# Side-chain replacements in a nanobody modelled against ribulose-phosphate 3-epimerase

The nanobody covered a patch of neighbouring helices and their adjoining loops on its target, ribulose-phosphate 3-epimerase from a Poribacteria bacterium. This surface mixed small nonpolar residues, mostly alanine and proline, with polar and charged ones, several of them acidic.

Target sequence: MERKRRSLQIPNPKIAPSLLAADFSRFGDEVKRMVDAGADMLHFDVMDGEFVPNFAISPPLIAAVRQITEVPFDVHIMVTHPLRYINALAEAGADFITFHIESSDEPNEVISAIKAHGIKPGLAFSPKTPTTAVIPYLSDIDLVLLMSVEPGFGGQAFQPSTFEKITALHQIKTVGARSPRPLDISIDGGVTTEIAPHAIREGATILVAGTAIFRSQQPEAVIEKLRTGTA

Starting nanobody sequence: QVQLVESGGGLVQAGGSLRLSCAASGITESINNMAWYRQDPGKQRALVARIFKSGITRYDDSVKGRFTISRDNAKNTVHLQMNSLKPEDTAVYYCNAFDPLLYESYWGQGTQVTVSS

Co-folded model of the target and the binder:
Amino acid sequence: MERKRRSLQIPNPKIAPSLLAADFSRFGDEVKRMVDAGADMLHFDVMDGEFVPNFAISPPLIAAVRQITEVPFDVHIMVTHPLRYINALAEAGADFITFHIESSDEPNEVISAIKAHGIKPGLAFSPKTPTTAVIPYLSDIDLVLLMSVEPGFGGQAFQPSTFEKITALHQIKTVGARSPRPLDISIDGGVTTEIAPHAIREGATILVAGTAIFRSQQPEAVIEKLRTGTA
Amino acid sequence: QVQLVESGGGLVQAGGSLRLSCAASGITESINNMAWYRQDPGKQRALVARIFKSGITRYDDSVKGRFTISRDNAKNTVHLQMNSLKPEDTAVYYCNAFDPLLYESYWGQGTQVTVSS
Repeated sequence: MERKRRSLQIPNPKIAPSLLAADFSRFGDEVKRMVDAGADMLHFDVMDGEFVPNFAISPPLIAAVRQITEVPFDVHIMVTHPLRYINALAEAGADFITFHIESSDEPNEVISAIKAHGIKPGLAFSPKTPTTAVIPYLSDIDLVLLMSVEPGFGGQAFQPSTFEKITALHQIKTVGARSPRPLDISIDGGVTTEIAPHAIREGATILVAGTAIFRSQQPEAVIEKLRTGTA
Repeated sequence: QVQLVESGGGLVQAGGSLRLSCAASGITESINNMAWYRQDPGKQRALVARIFKSGITRYDDSVKGRFTISRDNAKNTVHLQMNSLKPEDTAVYYCNAFDPLLYESYWGQGTQVTVSS
């Protein structure tokens, strides 16, 4: 099967290591290791214990990491009331704030709050949520995040139904283009070098990967394989 | 107690320049960034520029290439150099500092910038 990027000169995707997979006892060193390995972004998972039954990265930790790198911060919030946290996350140093369509706040209000900080809004949806739920907001956001596993925990297998959702969003992006705001299509959950070529062909522009990168003795090589789509 | 005092605002013609200053006192080691926000009449306060302790900067897209944020650590002062000013830059400009340990955001009183055509 011919790679779509060869015929269309599509840029390589950005690779965003998920810091949830880092060794938390050595967090600063893990961040430096990912930056040195060529990460294009850093992915932070914020969880409130209510939206998902887990806790994770907080605004103070994001602020600490901001001091050691200029790499863009891809902040993903799995929280019931995202509006409550926008100011703190922005002031901590987020570059993207992505919230879930399944959350309890009005999406346009959350988007407006994010934009007020000069930050790029993103919208995520879980595997059981139909793609049509996010379509009304695509012209107002910079990033749509497809969860390819249930949110809240790492180590789950990639759900192949994600591929057709990527395709659908890519088609809407290319047919409905009007404003100069580019839209990133991001996937998160079970992303490996084996599935990356297919996701890229379908239109993914950001690949979030955790254990695939952090458990490697050669993370630079894994990041490059993910980026180029070669298995 | 953290206190932020803005100065340098005023009236300027389009295409001109202004330099805002924010004098900070009571700054703690845990405060890790300072910023400039602006508020247009009838709108919410919006980021203009932010500078982190490390020297990393972020800018709103509308001011990139025209505005420069800088910090003088010896004087505990943050500056905003505003060049190529447009009437759309007319707003009250606020200095901001954030303490991630205390989870507190601090604001100055604001300084008016008015850009006439």

All structures and binding outcomes described here were computed predictions, not measurements. Residues are numbered sequentially along each chain, without an antibody numbering scheme.

In the starting model, the binder's CDR3 loop lay over target Pro59, Ala63, Ala88, Glu91 and Ala92. CDR1 reached target Gln67 and Glu91, while CDR2 met the stretches from Arg66 to Glu70 and from Glu91 to Asp95. The binder's framework contacted target Ser112, Ala116 and His117. Each candidate was made from, and compared with, the best design at that point, called the parent.

## 1. Y103T

The replacement Y103T improved predicted binding. In the starting design, binder Tyr103 in CDR3 rested against target Pro59 and Ala88, whereas the smaller threonine only grazed Ala88. Because direct contact decreased, the contacts did not explain the gain, although the bulky ring may have been an awkward fit at this spot. The candidate became the parent.

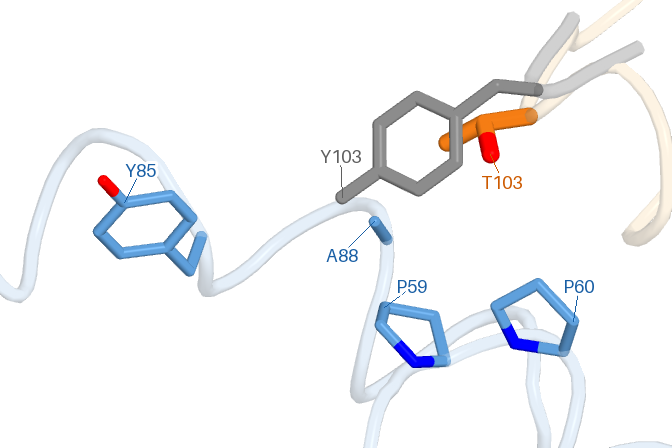
Y103T is shown beside target Pro59, Pro60, Tyr85 and Ala88, with the old side chain in gray, the new one in orange and the target residues in blue. These views use one predicted model apiece and draw its polar contacts as dashes; the discussion ignores those that don't recur across predictions.

## 2. R50H+P100Y

Predicted binding was greatly reduced by R50H+P100Y. In the parent, binder Arg50 in CDR2 lay against target Glu91, and binder Pro100 in CDR3 against target Ala63. The candidate could not be placed reliably on the target, so its contacts were unknown. Histidine is shorter than arginine and mostly uncharged, making it a poorer partner for glutamate, and tyrosine may have been too large for the proline's place. The two effects could not be separated, and neither replacement was kept.

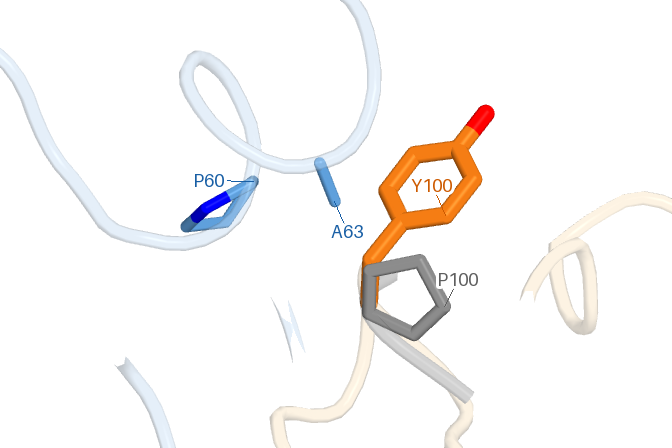
The P100Y replacement is shown with target Pro60 and Ala63.

## 3. F98H

With F98H, predicted binding was reduced. Binder Phe98 in CDR3 had covered target Ala88, Glu91 and Ala92. Histidine stayed against Glu91 and formed a hydrogen bond to it, but lost both alanines. The new polar bond apparently did not make up for the nonpolar contact between a phenyl ring and two small hydrophobic residues. Phe98 was retained.

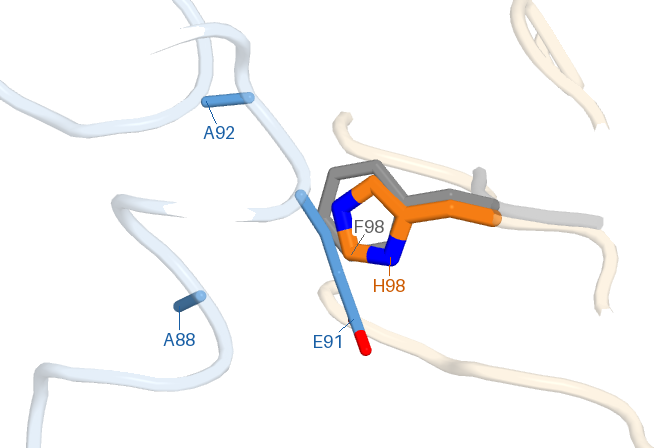
F98H is shown among target Ala88, Glu91 and Ala92.

## 4. K53A

K53A left predicted binding essentially unchanged. Binder Lys53 in CDR2 made only glancing contact with target Gln67, as did the alanine. Removing both the long side chain and its positive charge had little effect, which suggested that neither contributed much to the interface. The parent stayed as it was.

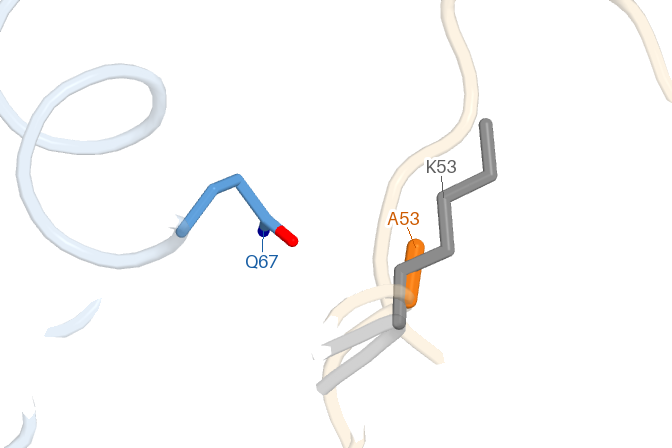
K53A is shown next to target Gln67.

## 5. I56K

The I56K candidate showed a large reduction in predicted binding. Binder Ile56 in CDR2 had leaned on target Glu70, and with lysine there the model gave no dependable arrangement of the complex. A positive charge near a glutamate might look attractive, but target Arg66 and binder Arg58 were also in this region. Crowding of positive charges or loss of the branched nonpolar side chain could have been responsible, though no contacts were available to check either idea. The replacement was discarded.

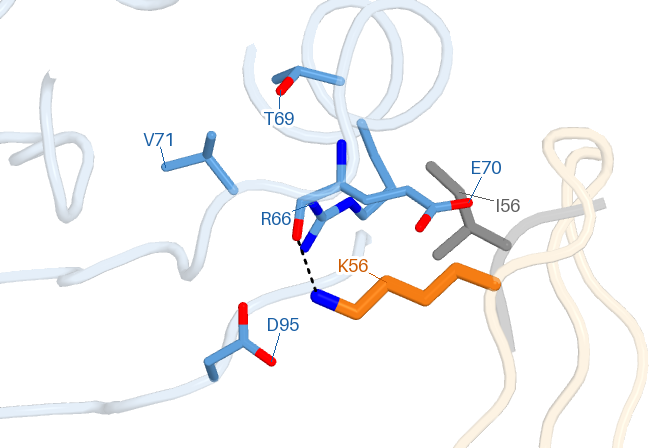
I56K is shown with target Arg66, Thr69, Glu70, Val71 and Asp95.

## 6. N96S+P100I

Together, the CDR3 replacements N96S+P100I improved predicted binding. Binder Pro100 had contacted only target Ala63, whereas isoleucine spread across Pro59, Pro60, Ala63 and Ala92, a nonpolar patch well suited to an aliphatic side chain. Binder Asn96 had brushed target Glu91, and the serine had no persistent contact with the target.

Elsewhere, binder Asn32 gained hydrogen bonds to target Gln67 and the Glu91 backbone, and binder Asn33 gained one to Glu91. In exchange, Asn32 lost its bond to the target Ala63 backbone, binder Ser105 lost its bond to Glu91, and binder Phe98 no longer lay against target Ala92. Fuller coverage of the nonpolar patch was a plausible source of the gain, but neither replacement was tested alone. Both were carried forward in the new parent.

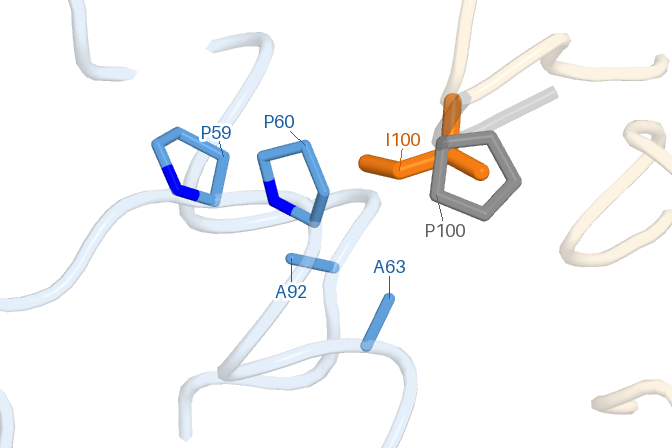
The P100I replacement is shown with target Pro59, Pro60, Ala63 and Ala92.

## 7. F52W

F52W reduced predicted binding. Binder Phe52 in CDR2 sat against target Arg66 and Gly93. Tryptophan preserved both contacts and added a hydrogen bond to the target Glu91 backbone, so the contacts alone did not account for the loss. The larger ring system may have fitted less comfortably so close to the target's main chain. The parent kept its phenylalanine.

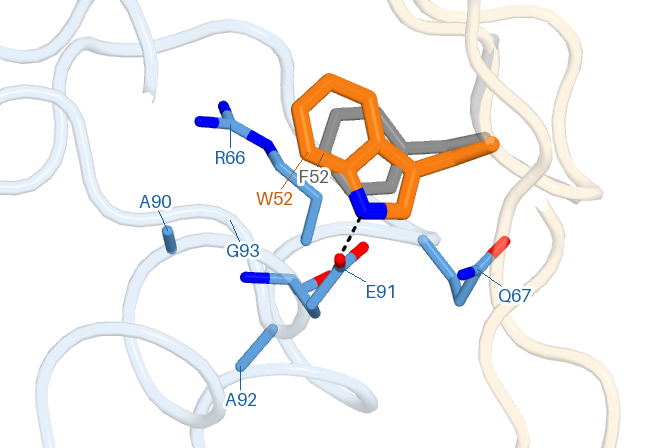
F52W is shown with target Arg66, Gln67 and Ala90 through Gly93.

## 8. R50E+I100M

A large reduction in predicted binding followed R50E+I100M. In this parent, binder Arg50 formed a salt bridge with target Glu91, and the replacement put a negative charge beside that same carboxylate. Binder Met100 kept all the target partners of Ile100 and also reached Glu91. Binder Arg58 shifted as well, giving up its hydrogen bond to the target Glu70 backbone for one to the Ala94 backbone and contact with Gly93. Turning attraction into repulsion at position 50 was the likeliest cause, although a cost from methionine could not be excluded. The pair was dropped.

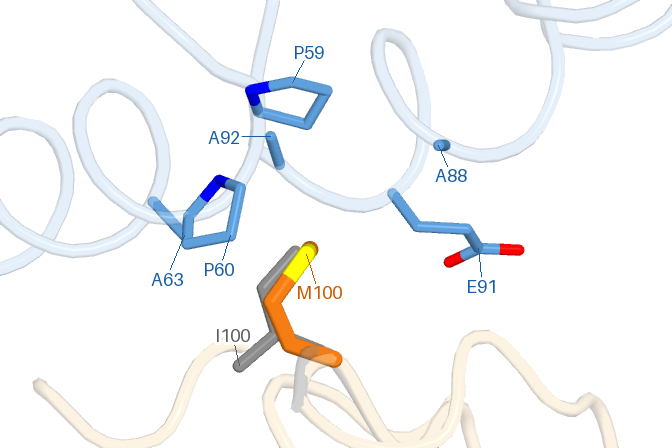
The I100M replacement is shown with target Pro59, Pro60, Ala63, Ala88, Glu91 and Ala92.

## 9. S105T

Predicted binding was about the same after S105T. Binder Ser105 in CDR3 had only marginal contact with target Asn87 and Glu91 in this parent, and threonine behaved likewise. The hydroxyl group was preserved, and the extra methyl group seemed to find neither an obstacle nor a useful partner. Serine remained in the parent.

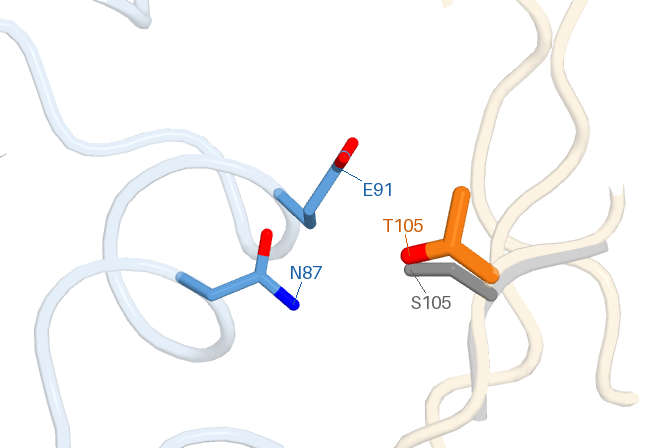
S105T is shown near target Asn87 and Glu91.

## 10. N33Y+R50H

N33Y+R50H sharply reduced predicted binding. Both original binder residues had engaged target Glu91: Asn33 in CDR1 through hydrogen bonds to its side chain and backbone, and Arg50 through the salt bridge. The candidate's position on the target was too uncertain for contacts to be assigned. A bulky ring at position 33 and the loss of charge at position 50 could each have disturbed this polar cluster. R50H had also been present in candidate 2, which cast suspicion on it without isolating its effect. The parent was retained.

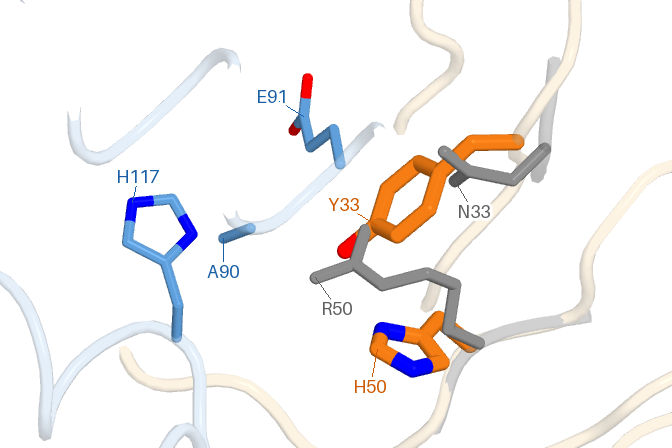
N33Y+R50H is shown with target Ala90, Glu91 and His117.

## 11. S54P

S54P made no appreciable difference to predicted binding. Binder Ser54 in CDR2 lay against target Gln67 and hydrogen-bonded to it through its own backbone. Proline, which has no backbone amide hydrogen, kept the contact but not the bond, and binder Asn32 also lost its hydrogen bond to Gln67. These bonds to the glutamine therefore appeared to be worth little. The replacement was not adopted.

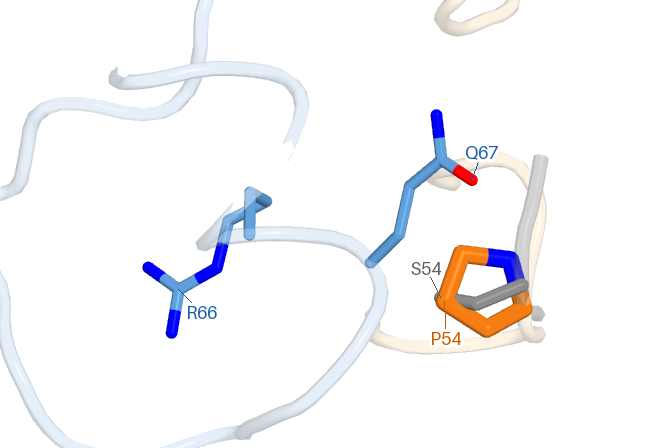
S54P is shown beside target Arg66 and Gln67.

## 12. F52W+S54Y

For F52W+S54Y, predicted binding was greatly reduced. Binder Trp52 kept the phenylalanine's contacts with target Arg66 and Gly93, and added contact with Ala92 and a hydrogen bond to the Glu91 backbone. Binder Tyr54 still touched target Gln67 but lacked the serine's backbone hydrogen bond.

F52W alone had cost less in the same parent, so the tyrosine seemed to add to the penalty, at least alongside tryptophan. Since proline had lost the same bond without harm, the bulk of two enlarged side chains in CDR2 was the more plausible reason. Neither replacement was kept.

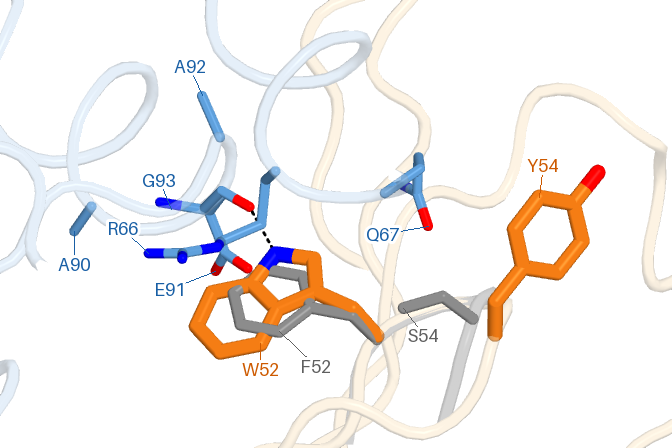
F52W+S54Y is shown with target Arg66, Gln67 and Ala90 through Gly93.

## 13. N33S

Predicted binding improved with N33S. Binder Asn33 had hydrogen-bonded to both the backbone and the side chain of target Glu91, and serine kept only the side-chain bond. Binder Arg50 gained contact with target Ala90 and a hydrogen bond to the His117 backbone, while binder Ser105 gained a bond to target Asn87. The bonds from binder Asn32 and Ser54 to target Gln67 were lost. The shorter side chain may have let its neighbours settle more closely while still offering the carboxylate a hydrogen-bond donor. This candidate became the parent.

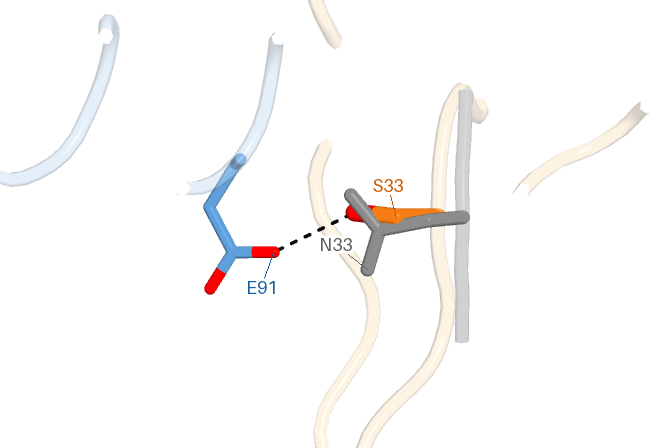
N33S is shown with target Glu91.

## 14. K53R

The K53R candidate had effectively unchanged predicted binding. Like the lysine, binder Arg53 only skimmed target Gln67. The hydrogen bonds from binder Asn32 and the Ser54 backbone to Gln67 returned without evident benefit, again suggesting that they mattered little. As alanine had also been neutral, position 53 appeared tolerant of differences in size and charge. Lysine was left in place.

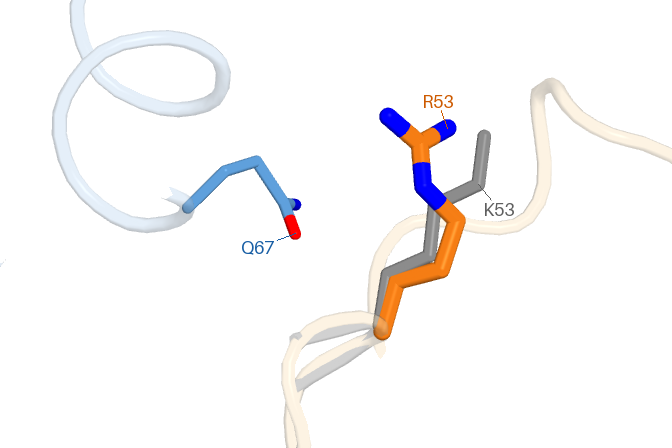
K53R is shown next to target Gln67.

## 15. R58V

R58V reduced predicted binding by a wide margin. Binder Arg58 in CDR2 had formed a salt bridge with target Asp95 and a hydrogen bond to the Glu70 backbone, despite lying near the positive charge of target Arg66. Valine made neither interaction and had only faint contact with target Gly118, and binder Arg50 also lost its contact with target Ala90. The arginine's reach and charge evidently outweighed any repulsion from Arg66. The parent was retained.

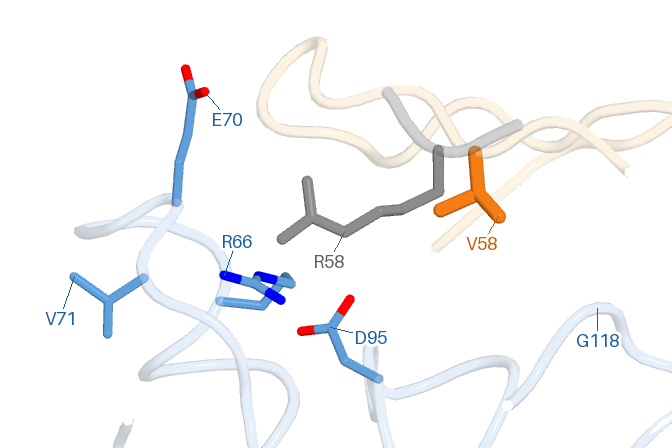
R58V is shown with target Arg66, Glu70, Val71, Asp95 and Gly118.

## The final design

The best design was candidate 13, which carried N33S+N96S+P100I+Y103T. Its predicted binding was greatly improved over that of the starting nanobody, and its interface was modelled with confidence.

Final nanobody sequence: QVQLVESGGGLVQAGGSLRLSCAASGITESINSMAWYRQDPGKQRALVARIFKSGITRYDDSVKGRFTISRDNAKNTVHLQMNSLKPEDTAVYYCSAFDILLTESYWGQGTQVTVSS

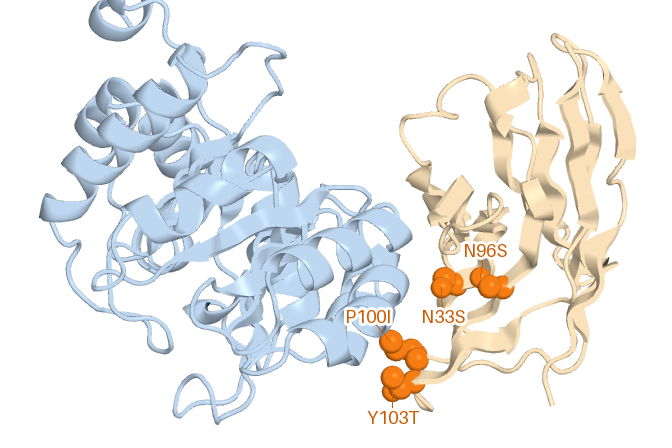
The whole final complex is shown with the target in pale blue, the binder in pale orange and the side chains that differ from the start as orange spheres.

## What the predictions favored on this target

The predictions favored long, positively charged side chains opposite two acidic target residues, with binder Arg50 paired to Glu91 and binder Arg58 to Asp95. Every candidate lacking either arginine fared much worse, although only position 58 was tested alone. Target Glu91 was the polar centre of the site, also accepting hydrogen bonds from binder Asn32, Ser33 and Tyr37, and a small donor was preferred at position 33. Binder framework residues Tyr37, Gln44 and Leu47 covered the target around Ala116 and His117 but were never varied.

Nonpolar side chains of suitable size were favored around these polar contacts. Binder Phe98 suited target Ala88 and Glu91, Phe52 suited Arg66 and Gly93, and Ile56 suited the surface at Glu70. Binder Ile100, which arrived together with Ser96, covered the target's proline and alanine patch, and threonine was preferred to tyrosine at binder position 103.

Little was predicted to depend on binder position 53, on serine versus threonine at 105, or on hydrogen bonds to target Gln67. The predictions argued against removing either arginine, placing an acid opposite target Glu91, putting lysine at binder position 56, or loading CDR2 with larger aromatic rings. They also disfavored giving up a well-fitted phenylalanine for the sake of an extra hydrogen bond.